# Mutating a minibinder against an EthD domain-containing protein

A tryptophan on one of the target's helices is the most distinctive residue of this site, which also includes isoleucines, leucines, alanines and several polar side chains. The target is an EthD domain-containing protein from Auricularia subglabra, possibly represented here by a single domain, and the binder was a 66-residue miniprotein. All structures were computer models, and each effect on binding was estimated from a modelled interface, with nothing measured.

Target sequence: MPQLVKLSLYIKRKEGVSMEFFHKHWSGEHAKIIMGLPIAQKVLVKYCQYHVNSQQLAALSAITKPVHFDGVAEFWGRSYEDLAAFISDPEFIRLVWPDGEKFLDTAASEAFIGYEAVKHEVKVESEM

Starting binder sequence: SEERRREAQEIYERFKPYMELFKREFGKDYPFWARILLMLLYELVVHKYGEEGLRLYRELVEVARQ

The two are predicted to dock like this:
């Protein structure tokens, strides 16, 4: 039985929205809305946001194709049922979806589900 | 088995109303959110319940298309 499953949303910034607003709003208010949901507190094991580094991406475009997306929202749950309950929750629909319209291009965003196979990990501690 | 069939039917009955709700509430964003839910349901019902799960998944897809 799988221990954790993962839903990944490859998100694209909405046209007309600055990079600065996208990253600030996504990391701040949008994340607060999600973590304020009772369903998120009940079923999410981990929630991470991968923020694409726009300056480094531009520097790399001279030697490789740039990625299409501006970030990845990552949700871990104990089952596919839990993740389905999360995204179909009435409060998620009512609060998270309209806030996403402020900064996301859902037509250009993509999603997939799966799991992680961790091959190496070291706990990094801050200075004591 | 009968237990597996009952469990698959319970999952179907739980998500059918959400597919209808998604159609009503999401407007132009419905295809994105419906696709995410269908992907999660596919993994949940087809891998766990086989042919019975696939049949129920197809029914949910048809609900999503109406």

Two binder helices met the target. The first ran along target E81, A84, S88 and I93 and reached W97. The second also touched W97 and the neighboring helical surface, and extended across strand residues L7, L9, A111 and I113. Each step made one mutation in the working design, meaning the best binder so far, and was judged against it.

1. Y18R replaced a tyrosine in the binder's first helix that rested against target S88. Predicted affinity rose sharply, and the mutant became the working design. The arginine kept that contact and added hydrogen bonds to both the side chain and the backbone of S88. Binder F15 also gained contact with target E81 and A85, and binder L21 with target P90. Arginine's long reach and hydrogen-bond donors probably suited the oxygen atoms here better than a rigid ring did.

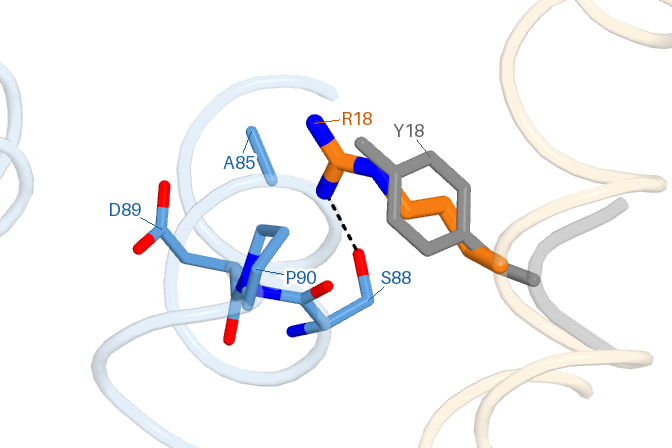
Y18R beside target A85, S88, D89 and P90, with the old side chain in gray, the new one in orange and target residues in blue. Here and below, any dashes link polar atoms that lie close in one sampled model; the discussion ignores those that don't recur across predictions.

2. E25Y put an aromatic ring in place of a first-helix glutamate that touched target I93. The mutant ranked worse and was set aside. The tyrosine reached target W97 as well as I93, but binder L21 lost its contact with target P90. The ring may have nudged the helix out of position, costing more than the added contact supplied.

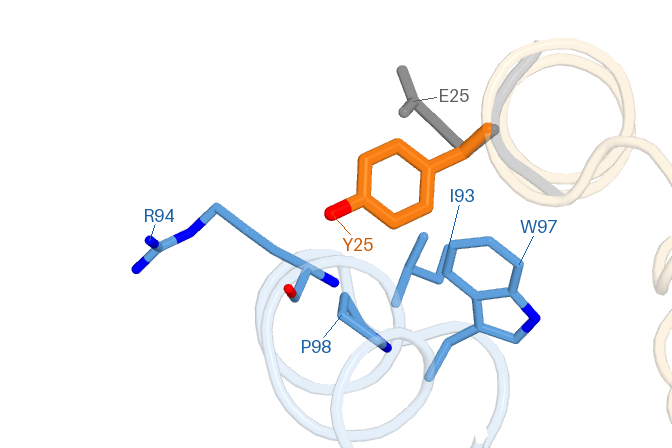
E25Y with target I93, R94, W97 and P98.

3. L40K altered a second-helix leucine that sat among target L83, A84, I87 and I113. The calculation strongly disfavored it, and the complex could no longer be modelled with confidence. There were thus no reliable new contacts to inspect. A likely explanation is that the lysine would have to shed water and bury its charge among nonpolar side chains.

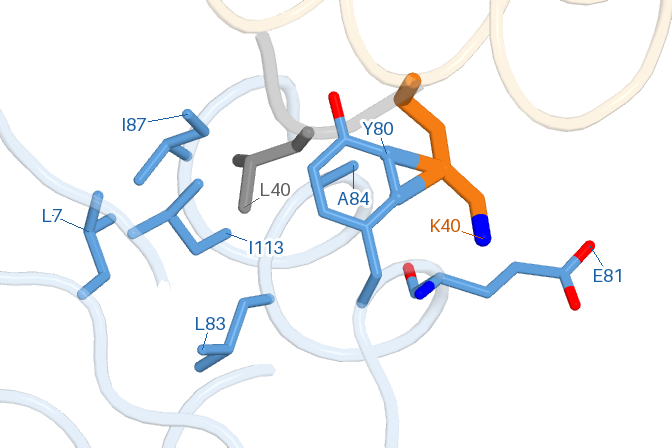
L40K amid target residues including L83, A84, I87 and I113.

4. R18S shortened the binder arginine that was hydrogen-bonded to target S88. This was predicted to diminish binding greatly. The serine only grazed S88, and binder L21, F22 and E25 lost contact with target P90, S88 and I93, respectively, although binder F32 gained target L9. Serine can form hydrogen bonds, but it was apparently too short to make them from this position.

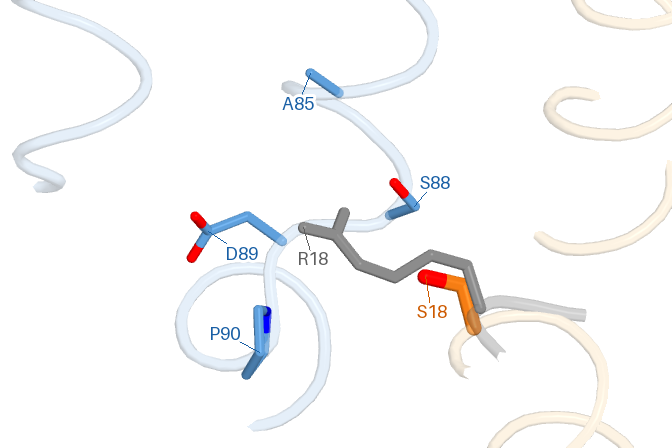
R18S near target A85, S88, D89 and P90.

5. I36V trimmed one carbon from a second-helix isoleucine that contacted target L7, L9, I87 and A111. Predicted affinity fell. The valine still met L7 and I87 but no longer reached L9 or A111, and binder L40 lost contact with target I87. Both side chains are branched and hydrophobic, so the loss probably came from leaving this recess between helix and strands incompletely filled.

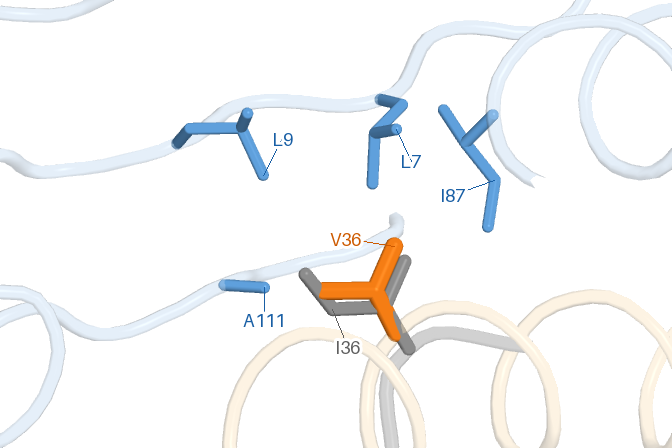
I36V with target L7, L9, I87 and A111.

6. L37W enlarged a second-helix leucine that lay against target A84, I87 and S88. The variant ranked far worse, and its placement on the target was uncertain. Tryptophan preserved much of the nonpolar character, but its broad, rigid ring system probably could not fit so close to the target helix.

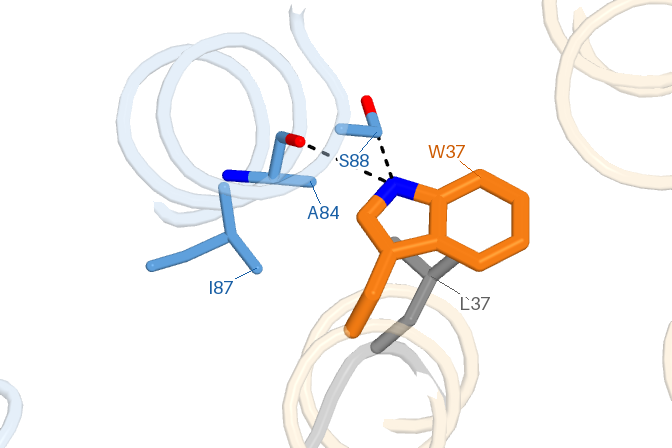
L37W facing target A84, I87 and S88.

7. L40Y returned to the binder leucine surrounded by target L83, A84, I87 and I113. The predicted loss of binding was large, and no dependable arrangement of the two proteins emerged. Tyrosine carries no charge, so charge alone could not account for both results at this position. The pocket seemed to call for a side chain that was both nonpolar and close to leucine in size.

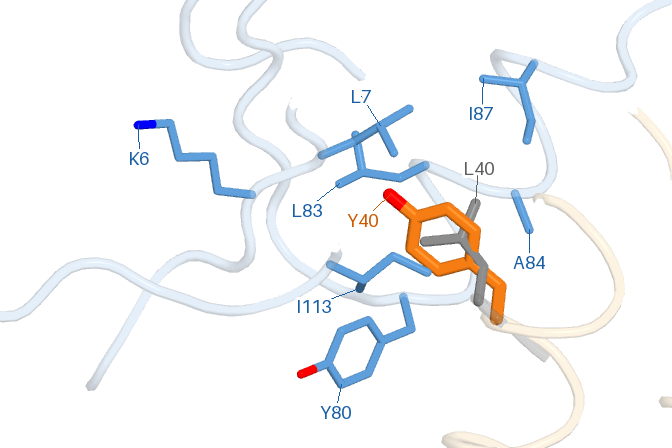
L40Y among target residues including Y80, L83, A84, I87 and I113.

8. L37H exchanged the binder leucine next to target A84, I87 and S88 for histidine. It was heavily disfavored by the calculation, which again left the binder's position in doubt. Histidine is smaller than tryptophan, but it is likewise flat and rigid, and its nitrogens need hydrogen-bond partners. Together, the results suggested that this spot suited an aliphatic side chain better than a ring.

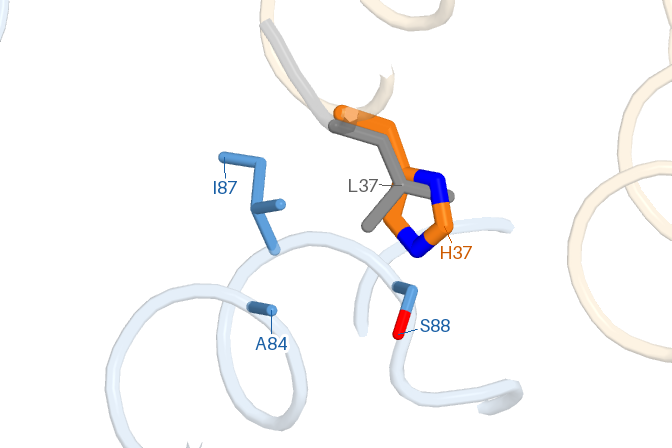
L37H alongside target A84, I87 and S88.

9. D29S changed an aspartate near the start of the binder's second helix. It had touched and hydrogen-bonded to target W97 and T106, while lying close to the negatively charged target E101. The mutation was predicted to boost binding and was carried forward with Y18R. The serine retained contact with W97 and T106 and the hydrogen bond to T106, but gave up the bond to W97. Relief from repulsion by E101 probably outweighed that loss.

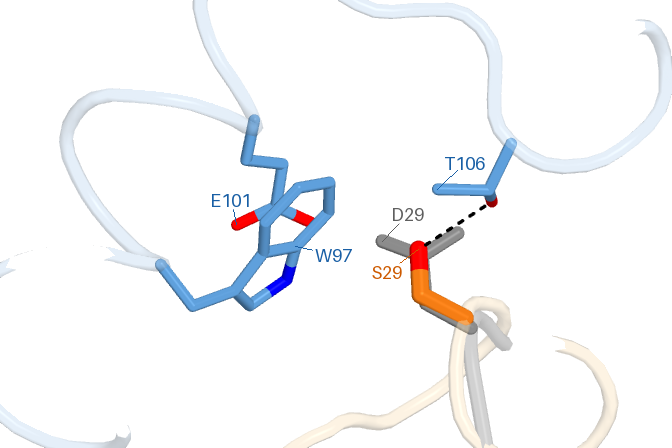
D29S with target W97, E101 and T106.

10. I11G removed the side chain of a first-helix isoleucine that touched target E81. Predicted affinity dropped steeply. The glycine made no consistent contact with the target, and binder S29, well away from the mutation, lost its hold on target W97 and T106. Glycine tends to destabilize helices and leaves a gap where a large side chain stood. The distant changes suggested that I11 helped maintain the binder's shape.

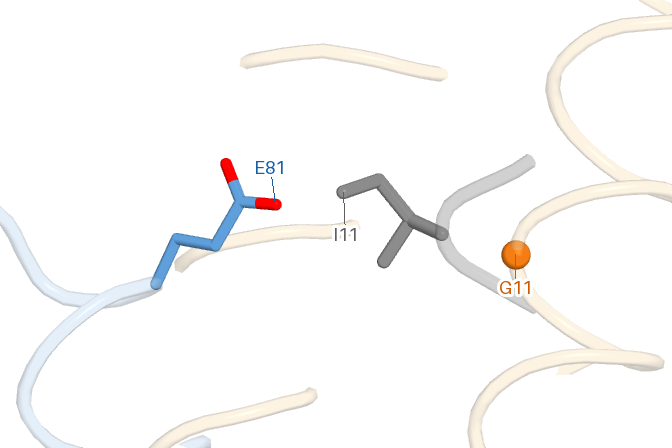
I11G opposite target E81.

11. F32L substituted leucine for a second-helix phenylalanine that spanned target T106, S109 and E110. The mutant ranked much worse. The leucine kept T106 and S109 but missed E110, and binder I11, E25 and S29 lost contact with target E81, I93 and W97, respectively. New contacts formed from binder F22 to target W97 and from binder M39 to target F112. The broad ring had probably covered this edge of the site more fully and helped set the binder's angle.

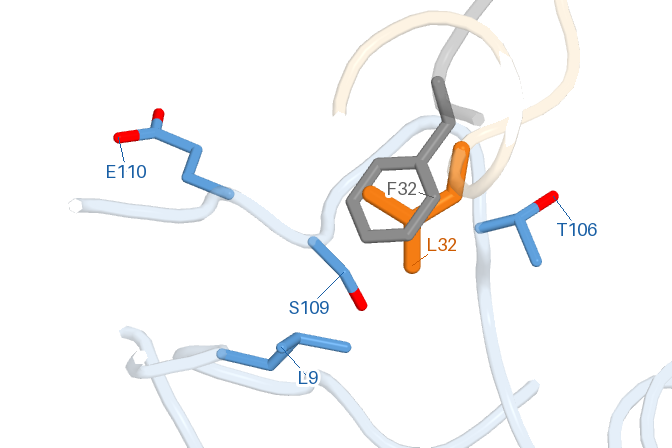
F32L near target L9, T106, S109 and E110.

12. F22H placed a smaller, polar ring where a first-helix phenylalanine met target I87, S88 and I93. The calculation predicted a severe weakening of binding. The histidine touched S88, I93 and W97 but not I87, and binder F26 lost target I93. Binder S29 traded its hydrogen bond with target T106 for one with E101, while binder R18 gained one to the backbone of target A85. These bonds apparently could not replace a nonpolar ring between the target's isoleucines.

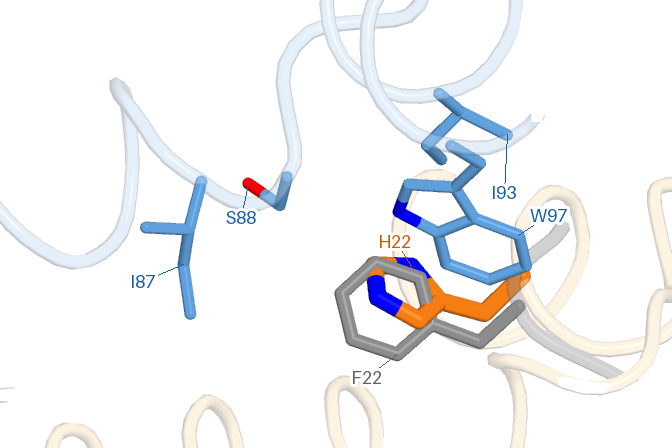
F22H with target I87, S88, I93 and W97.

13. E43M removed the charge from a second-helix glutamate that leaned on target Y80 and I113. The ranking was essentially unchanged, so the working design kept its glutamate. The methionine touched Y80 but not I113. Its similar length and flexibility may have made it an adequate substitute, which suggested that the negative charge was dispensable.

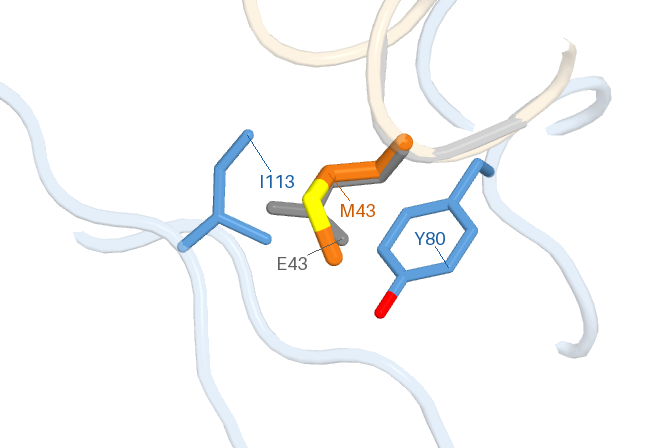
E43M beside target Y80 and I113.

14. E43V gave the same binder position, in contact with target Y80 and I113, a short, branched side chain. Predicted affinity declined. The valine touched both target residues, so the contacts did not explain the result. One possibility is that valine, which branches close to the backbone, suited the helix less well than glutamate or methionine.

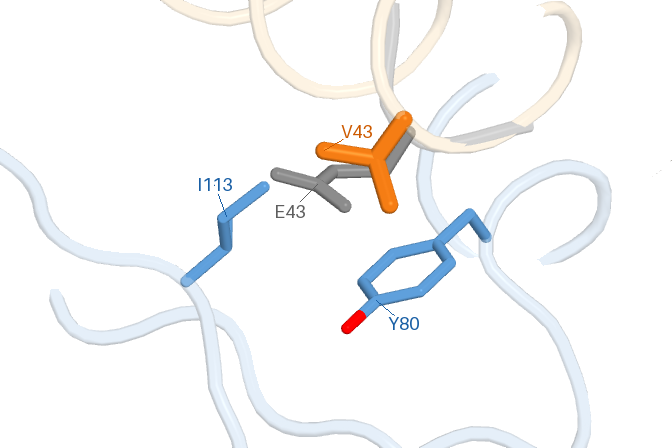
E43V next to target Y80 and I113.

15. E43N replaced that glutamate, still lying against target Y80 and I113, with a shorter amide. The calculation disfavored it. The asparagine retained only Y80. Binder F22 shifted from target I87 to W97, and binder F26 lost target I93 and W97. Binder K28 gained a backbone hydrogen bond to target T106 but approached the like charge of target K14. Methionine had also lost I113 without penalty, so short length or a weak preference for helices, both shared with valine, seemed likelier causes.

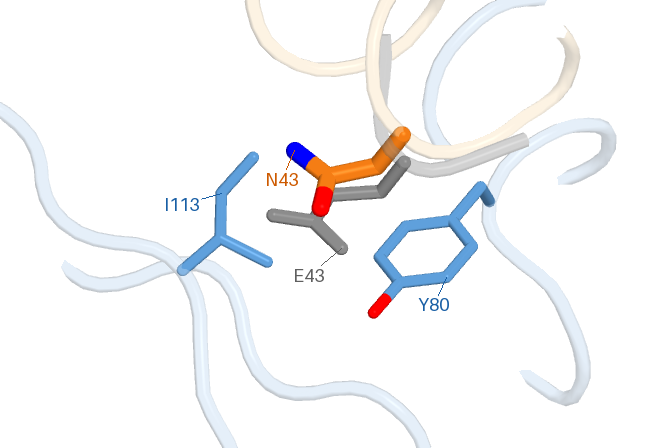
E43N with target Y80 and I113.

16. R18T put threonine in place of the binder arginine that hydrogen-bonded to the side chain and backbone of target S88. The variant ranked worse. The threonine touched S88 without forming those bonds, while binder I11 lost target E81 and binder F15 lost both E81 and A85. Tyrosine, serine and threonine all offered a hydroxyl group, yet none reproduced arginine's hydrogen bonds, probably because none combined its reach and flexibility.

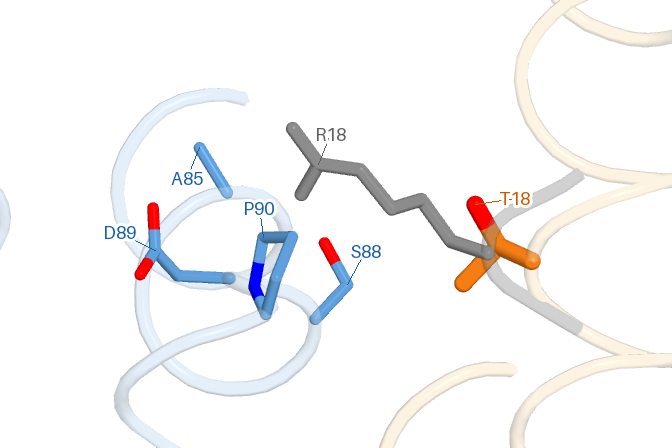
R18T near target A85, S88, D89 and P90.

17. L41F enlarged a second-helix leucine that only brushed target A84. Predicted affinity rose, and the mutation was kept. The phenylalanine itself had no persistent contact with the target. Instead, binder R18 formed a salt bridge with target E81, and binder L40 and L44 gained contact with target Y80. Binder I11 lost E81, and binder F15 lost E81 and A85. The benefit was presumably indirect, perhaps through altered packing between the binder's helices.

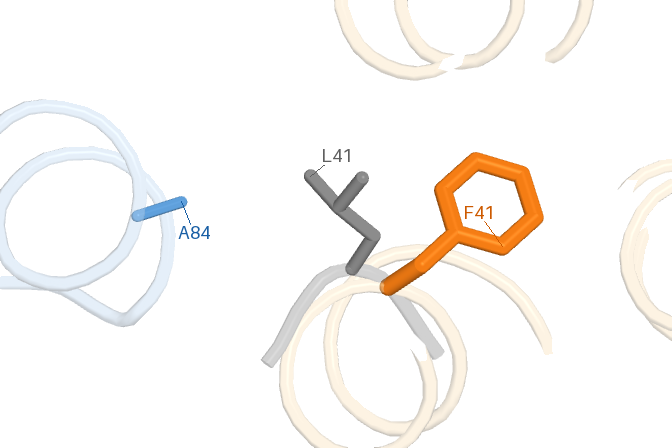
L41F with target A84.

The best design overall combined Y18R/D29S/L41F. It ranked far better than the starting binder, and its interface was modelled with confidence. R18 still touched target S88 in this model, although its hydrogen bonds there had given way to the salt bridge with E81.

Final binder sequence: SEERRREAQEIYERFKPRMELFKREFGKSYPFWARILLMLFYELVVHKYGEEGLRLYRELVEVARQ

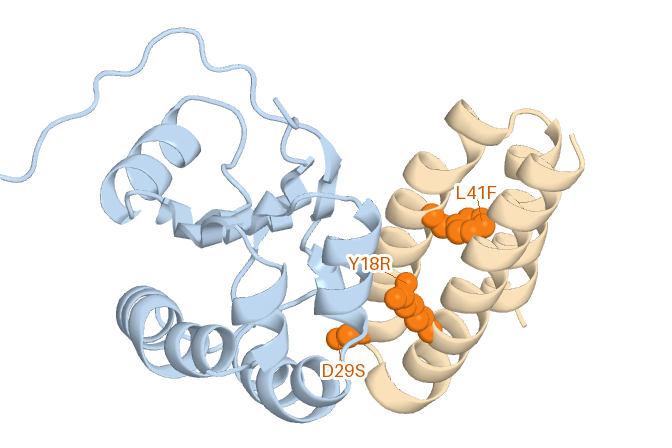
The whole final complex, with the target in pale blue, the binder in pale orange and the side chains that differ from the start as orange spheres.

For this target, the predictions favored a closely fitted hydrophobic center. Binder I36 lay against target L7, I87 and A111, L37 against the helix bearing A84, and L40 among Y80, L83, A84 and I113. These positions preferred their isoleucine and leucines to a smaller side chain at 36, rings at 37, and a charge or ring at 40. Phenylalanine was favored at binder position 22, by target I87 and I93, and at 32, over the stretch from T106 to A111. Binder F26 and W33 contacted target W97, and M39 met A111 and I113, but these were never varied.

Around that center, the predictions favored a long, positive arginine at binder position 18, within reach of target S88 and E81, and a small, neutral hydrogen-bonding residue at 29, beside T106 and E101. Position 43 accepted the long, unbranched glutamate or methionine next to target Y80, and phenylalanine at 41 appeared to help indirectly. The changes to avoid were short side chains at 18 or 43, an acid at 29, tyrosine at 25 and glycine at 11.